Researcher: The target is a pyridoxamine 5'-phosphate oxidase family protein from Nitrososphaerota.

Target sequence: MIQYLIDSDIPIRLACLSTSDWPAVVSLWYVYRGEKFYCATQNTAKIVKYLRCSPKCGFEIAGDRFPYRGIRGYGKASILKDKGEDILRLLVQKYFKGKETSRLYKLLLSEKHLQDEVAIEVAPVSMFEWDYKERMSDSV

Starting minibinder: GDAEEAREEMLSIFRLAAQYFLNQGQDEFEPPEEPDFADVYNAKVEQERGEFEEMMREARSVDEYDDEAFDLLEAINEEAKEQVREEYARARAN

Structure prediction before any mutation:
């Protein structure tokens, strides 16, 4: 998998089935570990409700500037109620990169917020990556 | 230099906070809601672009900017939620 995407501040876009049967797409912060994607959010969030009802989801991580690179696929989501804080701490470490004085950082790690945080684990079933700069360079 | 680094940091924390409030506010509504919260919220953030730029120029520190920008984004979020609720209710009444 393209390491620069994993190390970037580009979010993952998750597509899932809402309870109204319309597709929902949500942008989330993620970390990639053990061949799975991990996000965190509040247990009361609608995406958590949707994924509990229908765990199949699509995903994409892609920048919108040249060189165009990305990862796209689909998989199954699991809600991990006891891993929310652990994953959130990894997420703020990745996305905030030492912005520990920011008001949002402090809000996310507040005791009240941490109490209700859950993790979303996405296990890929199928996934592919593209890198148009590399593909153009490798044309033979 | 130092001024450019501070500006880049301010833009970075703005982006994280703006994205947080977008997701937080969007979570109140079920798809397909009309008007779309994201459209209303993003339009209001753009309407205030000049104010965010002025806050950045006048801020005595990154922390001062962060605090003021956070408060404004939160207010924009609440205003956008109220607008969407009112417009949706009015449409259903007709």
């Amino acid at each position: 998998m393209i390491q620069y995407l994993i190390d970037s501040d580009i979010p993952i876009r998750l597509a899932c089935l809402s309870t109204s049967d319309w597709p929902a797409v949500v942008s989330l912060w993620y970390v990639y570990r053990g061949e799975k994607f991990y996000c965190a959010t509040q247990n009361t969030a609608k995406i958590v409700k949707y994924l509990r009802c229908s765990p199949k989801c699509g995903f994409e991580i892609a920048g919108d500037r040249f060189p165009y690179r990305g990862i796209r696929g689909y998989g199954k989501a699991s809600i991990l109620k006891d891993k929310g804080e652990d994953i959130l701490r990894l997420l703020v470490q990745k996305y905030f990169k030492g912005k520990e004085t920011s008001r949002l950082y402090k809000l996310l790690l507040s005791e009240k917020h941490l109490q209700d945080e859950v993790a979303i684990e996405v296990a890929p079933v199928s996934m592919f990556e593209w890198d148009y700069k590399e593909r153009m360079s490798d044309s033979v | 230099g130092d001024a450019e680094e501070a500006r880049e940091e301010m833009l970075s924390i703005f982006r994280l906070a703006a994205q947080y409030f977008l997701n937080q506010g969007q979570d109140e509504f079920e798809p397909p809601e009309e008007p779309d919260f994201a459209d209303v919220y993003n339009a209001k953030v753009e309407q205030e672009r000049g104010e965010f730029e002025e806050m950045m120029r006048e801020a005595r520190s990154v922390d001062e900017y962060d605090d003021e920008a956070f408060d404004l984004l939160e207010a924009i979020n609440e205003e956008a939620k109220e607008q969407v609720r009112e417009e949706y209710a009015r449409a259903r009444a007709n």

Modeller: Every structure and effect on binding described here comes from computation, not experiment.

Researcher: What would you expect the binder replacement p.Asp63Asn to do to binding?

Modeller: Probably weaken it greatly. Asp63, in binder helix 3, hydrogen-bonds to target Thr101, and with Asn the complex cannot be modelled reliably. The two side chains are similar in size, so the negative charge may matter.

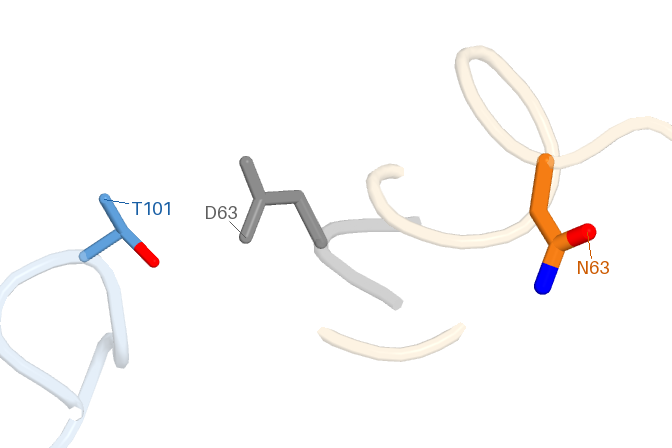
p.Asp63Asn overlaid on the earlier pose near Thr101, with the old side chain gray, the new one orange and target residues blue. The close-ups each come from a single predicted structure, whose polar contacts are dashed; only those that persist from model to model count as bonds in the text.

Researcher: Where does p.Glu28Tyr land relative to the current lead?

Modeller: Far below it, as predicted, with no dependable placement on the target. Glu28, in helix 1, bonds to target Lys46 through its backbone, which Tyr could also do. Losing an acid near that lysine is a possible cause.

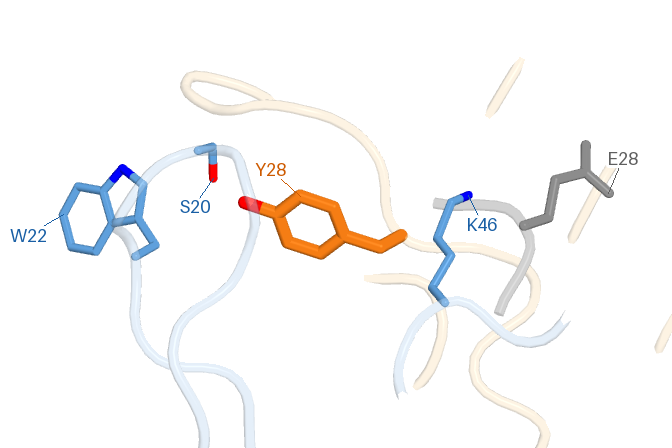
p.Glu28Tyr overlaid on the earlier pose near target Ser20, Trp22 and Lys46.

Researcher: Does a design with p.Arg15Glu and p.Glu28Val bind more or less avidly?

Modeller: Much less avidly, by prediction, and its position is uncertain. Arg15, in helix 1, has no consistent target contact. Val again removes the acid at 28 and suits helices poorly, but neither replacement can be blamed alone.

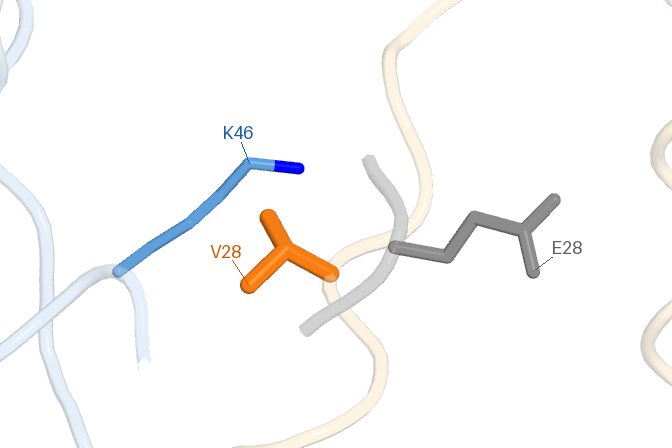
p.Glu28Val overlaid on the earlier pose near target Lys46.

Researcher: How should p.Phe29Asp rank?

Modeller: Far below the current lead in predicted binding, with no trustworthy arrangement. Phe29, in the loop after helix 1, only grazes target Lys46, so contacts explain little. Its ring may support the loop's shape.

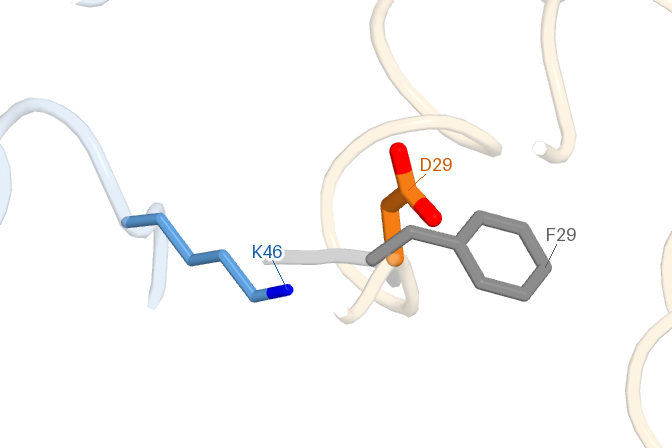
p.Phe29Asp beside target Lys46.

Researcher: Assess whether p.Asp27Glu with p.Phe29Tyr damages binding.

Modeller: It does; predicted binding suffers badly. Asp27, in helix 1, rests against target Ala45 and Lys46 and bonds to the Lys46 backbone. The longer Glu keeps that bond but shifts toward target Ile47, while Tyr29 only brushes the target. Binder Glu28 loses its bond to Lys46, and binder Glu30 trades packing there for a bond to target Thr19. Either replacement could be responsible.

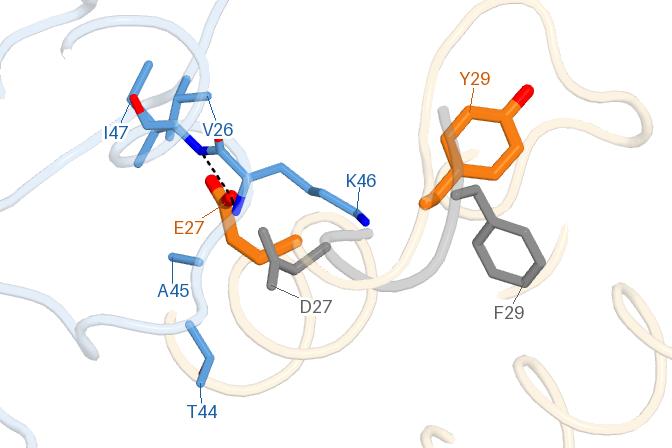
p.Asp27Glu and p.Phe29Tyr near target Ala45, Lys46 and Ile47.

Researcher: Would p.Ile13Leu with p.Phe29Gln tighten or loosen the grip?

Modeller: Loosen it sharply, the prediction says, leaving no credible binding geometry. Ile13, in helix 1, lies against target Lys99. Leu branches differently and Gln removes the loop's ring, but their effects cannot be separated.

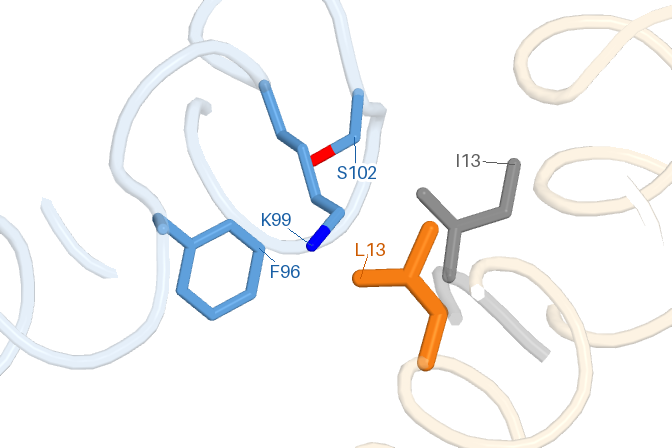
p.Ile13Leu near target Phe96, Lys99 and Ser102.

Researcher: What do you expect from p.Pro32Trp?

Modeller: Probably stronger binding, and this design becomes the current lead. Pro32, in the loop, touches only target Trp22, whereas the broad indole also covers target Ser18 and Ser20, which plausibly helps. Binder Phe29 gains a backbone bond to target Lys46, though binder Glu30 stops packing there.

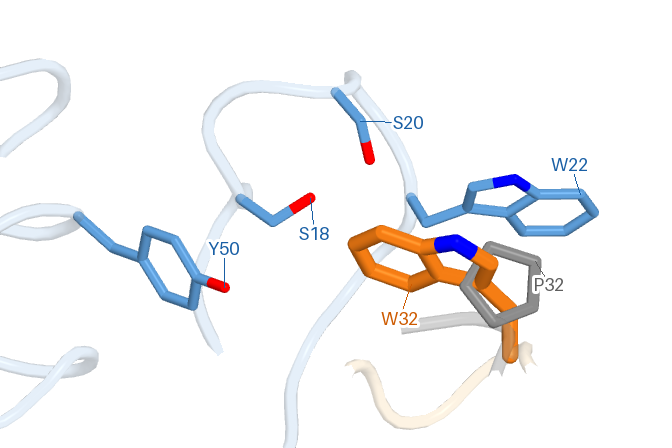
p.Pro32Trp near target Ser18, Ser20 and Trp22.

Researcher: Where does p.Pro31Glu land against that lead?

Modeller: On par in predicted binding, so it is not kept. Loop residue Pro31 has no steady contact in this lead, while Glu hydrogen-bonds to target Tyr50 and lies against it. At target Lys46, binder Gln26 gains a backbone bond, Asp27 loses one and Glu30 loses a salt bridge. The changes may cancel.

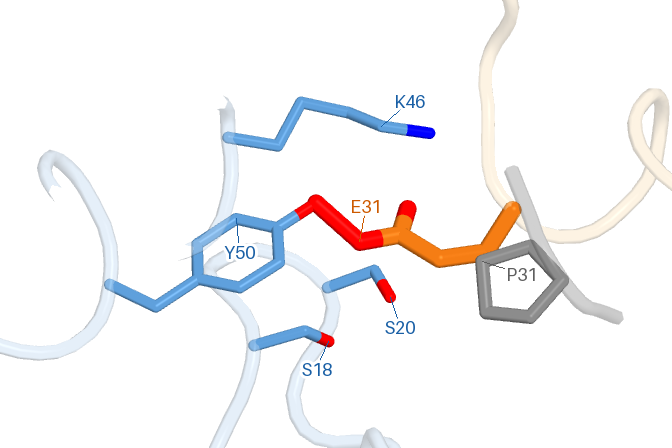
p.Pro31Glu near target Lys46 and Tyr50.

Researcher: Does p.Asp27Asn bind more or less avidly?

Modeller: Less avidly, as modelled. Asn still touches target Ala45 but gives up Asp's packing and hydrogen bonds at target Lys46, and binder Phe29 loses its bond there too. Together with the Glu design, this suggests the site prefers a side chain both short and acidic.

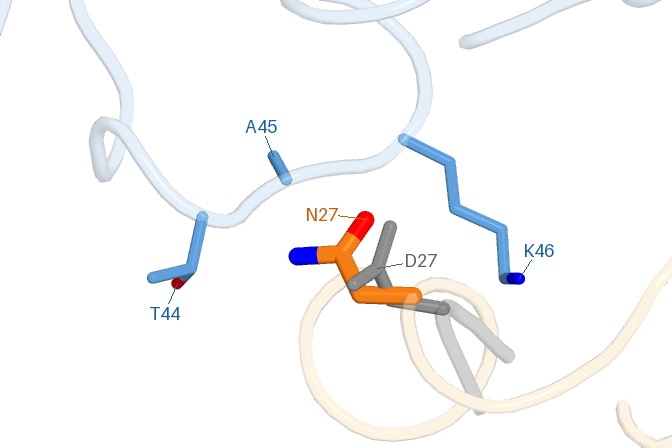
p.Asp27Asn near target Thr44, Ala45 and Lys46.

Researcher: How should p.Phe70Ile rank?

Modeller: Far below the current lead, computationally, with no reliable docking. Phe70, in helix 3, packs against target Arg103 and Leu104. Ile remains hydrophobic but probably lacks the reach and flat face to cover both.

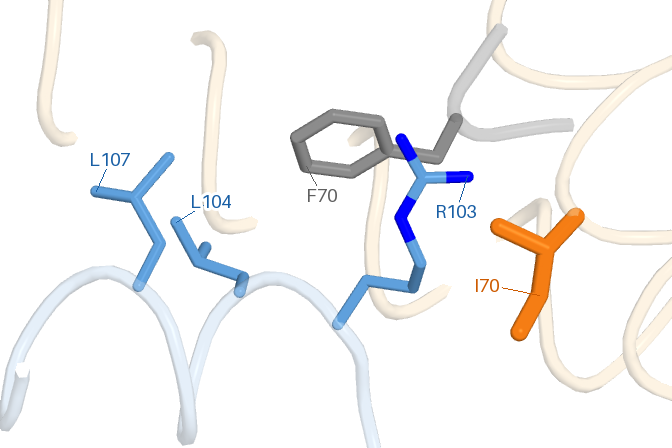
p.Phe70Ile overlaid on the earlier pose near target Arg103, Leu104 and Leu107.

Researcher: Assess whether p.Ala17Lys with p.Phe70Tyr damages binding.

Modeller: It does; the computed loss is large. Ala17, in helix 1, hardly reaches target Leu104, while Lys packs there and bonds to target Ser102. Tyr70 keeps target Arg103 but loses Leu104. Binder Leu16, Asp66 and Asp67 also lose packing. Added bulk or polarity from either replacement may disturb this hydrophobic patch.

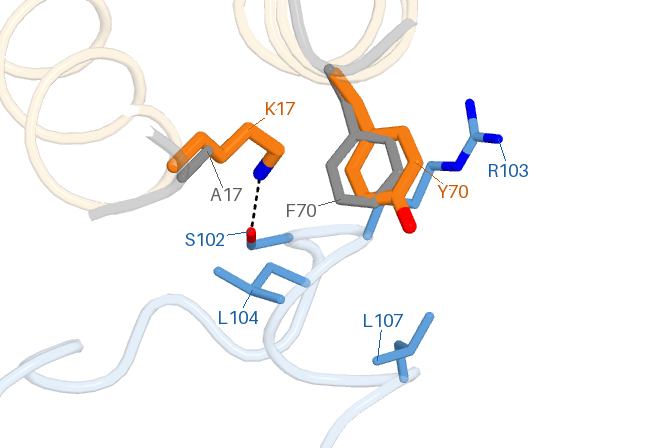
p.Phe70Tyr and p.Ala17Lys near target Ser102, Arg103 and Leu104.

Researcher: Would p.Phe29Glu tighten or loosen the grip?

Modeller: Loosen it, in the model. The backbone bond from Phe29 to target Lys46 fades to a glancing contact, although binder Pro31 now meets target Ser18. An acid brings no salt bridge here, which fits the idea that Phe supports the loop.

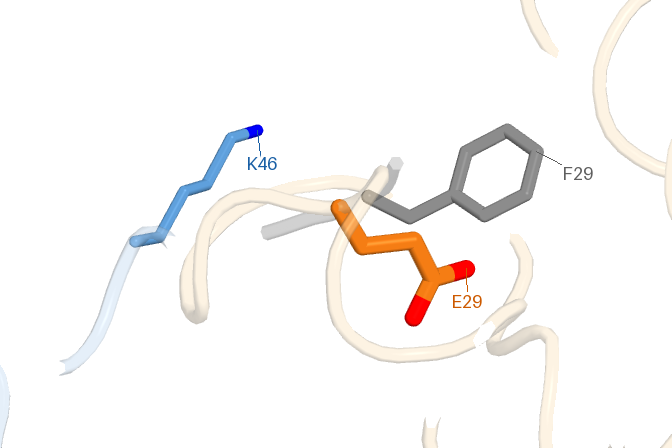
p.Phe29Glu beside target Lys46.

Researcher: What would you expect from p.Trp32Gly with p.Tyr65Phe?

Modeller: Probably stronger binding, and both carry forward into the current lead. Gly gives up the indole's packing and only skims target Trp22, but binder Pro31 now settles against target Ser18 and Trp22. At target Lys46, binder Glu30 swaps its salt bridge for packing and Phe29 loses its backbone bond. Position 65, in helix 3, has no steady target contact with either ring. Gly may let the loop reseat, or Phe may stabilize the binder; neither is isolated.

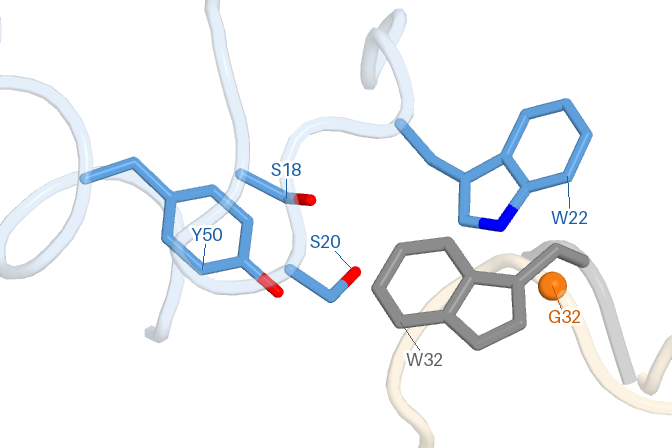
p.Trp32Gly near target Ser18, Ser20 and Trp22.

Researcher: Where does p.Asp66Thr land?

Modeller: Below the current lead in predicted binding. Asp66, in helix 3, nestles against target Ser102 and Arg103 and bonds to the Arg103 backbone. Thr holds none of this, suggesting the carboxylate is an anchor. New packing by binder Leu16 on target Tyr95 and binder Tyr20 on target Leu107 does not compensate.

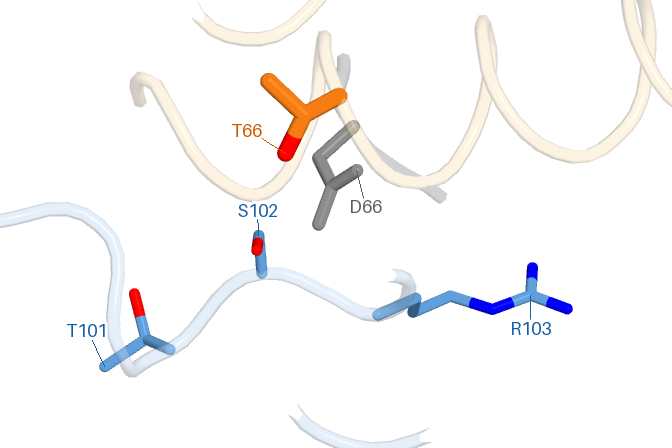
p.Asp66Thr near target Thr101, Ser102 and Arg103.

Researcher: Does p.Asp67Ala bind more or less avidly?

Modeller: About equally, by prediction, so the lead stands. Asp67, in helix 3, forms a salt bridge with target Arg103, which Ala scarcely touches. Binder Asp71 also pairs with that arginine, perhaps making this bridge dispensable.

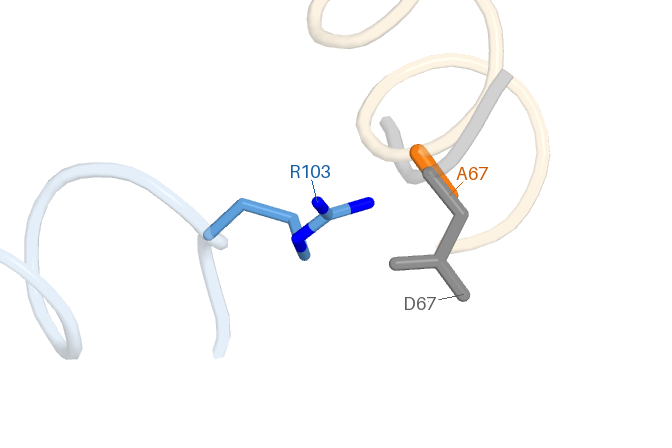
p.Asp67Ala beside target Arg103.

Researcher: How should p.Glu30Asp rank?

Modeller: Level with the current lead in the model, and it is not adopted. Glu30, in the loop, packs against target Lys46 and Tyr50 and bonds to Tyr50. The shorter Asp keeps that bond and adds a salt bridge to Lys46, perhaps offset by losing the Tyr50 packing and one backbone bond from binder Asp27.

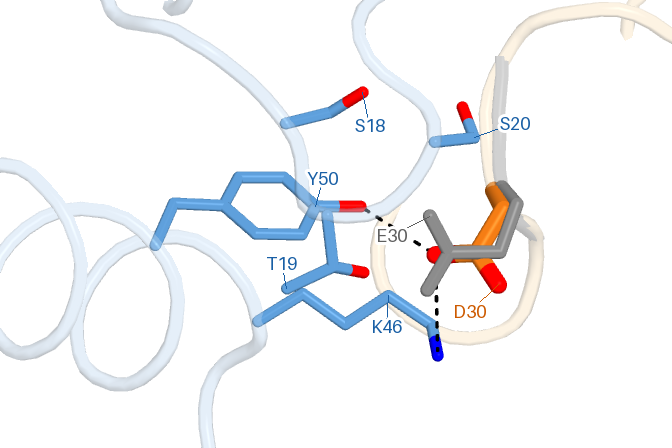
p.Glu30Asp near target Lys46 and Tyr50.

Researcher: Assess whether p.Glu30Ala damages binding.

Modeller: It doesn't; predicted binding is stable and the lead stays. Ala makes only faint contact with target Lys46 and Tyr50, and the same Asp27 bond disappears. The side chain at 30 apparently contributes little overall.

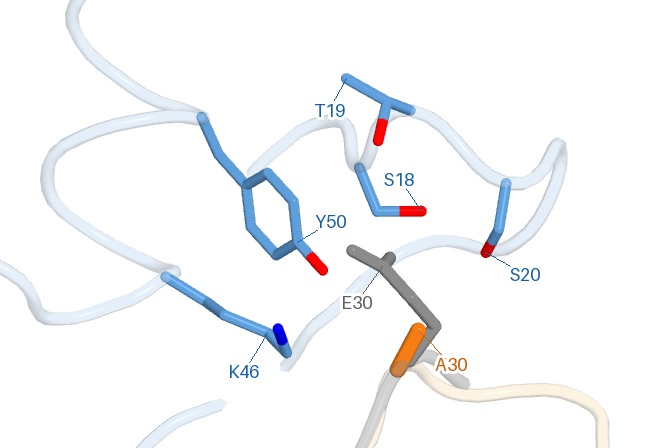
p.Glu30Ala near target Lys46 and Tyr50.

Researcher: Which design is best overall?

Modeller: The one differing from the start by p.Pro32Gly and p.Tyr65Phe. It has a confidently modelled interface and is predicted to bind far better than the starting design.

Final sequence: GDAEEAREEMLSIFRLAAQYFLNQGQDEFEPGEEPDFADVYNAKVEQERGEFEEMMREARSVDEFDDEAFDLLEAINEEAKEQVREEYARARAN

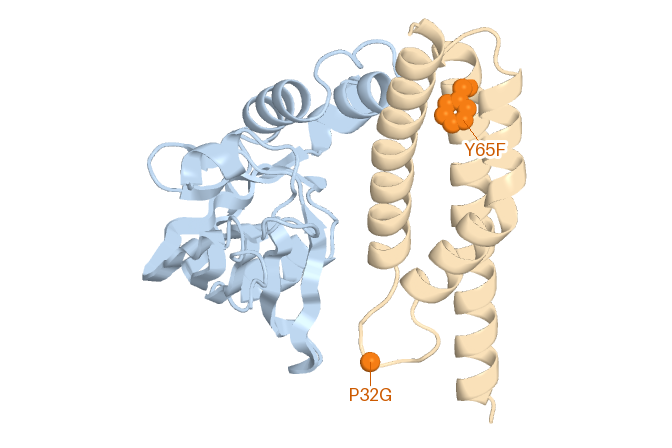
The final complex, with the target pale blue, the binder pale orange and side chains differing from the start as orange spheres.

Researcher: What does this target want from a binder?

Modeller: The predictions favor short acids at binder positions 27, 63 and 66, meeting target Lys46, Thr101 and the Arg103 backbone respectively, and Phe70 against target Arg103 and Leu104. They also favor keeping Glu28 and Phe29, although direct contacts explain these less well.

In helix 1, Ile13 packs against target Lys99, Leu16 against target Trp29 and Phe96, and Tyr20 against target Leu104 and Leu108, while Asn23 bonds to the target Ser27 backbone. None of these is varied alone.

Binder positions 30, 31 and 67 tolerate the replacements tried. Position 32 does well with Trp, or with Gly alongside Phe65, and in both designs the loop covers target Ser18 and Trp22. The predictions argue against neutralizing the anchoring acids, putting an acid at 29 or giving up the ring at 70, and an extra hydrogen bond or salt bridge is no guarantee of a gain.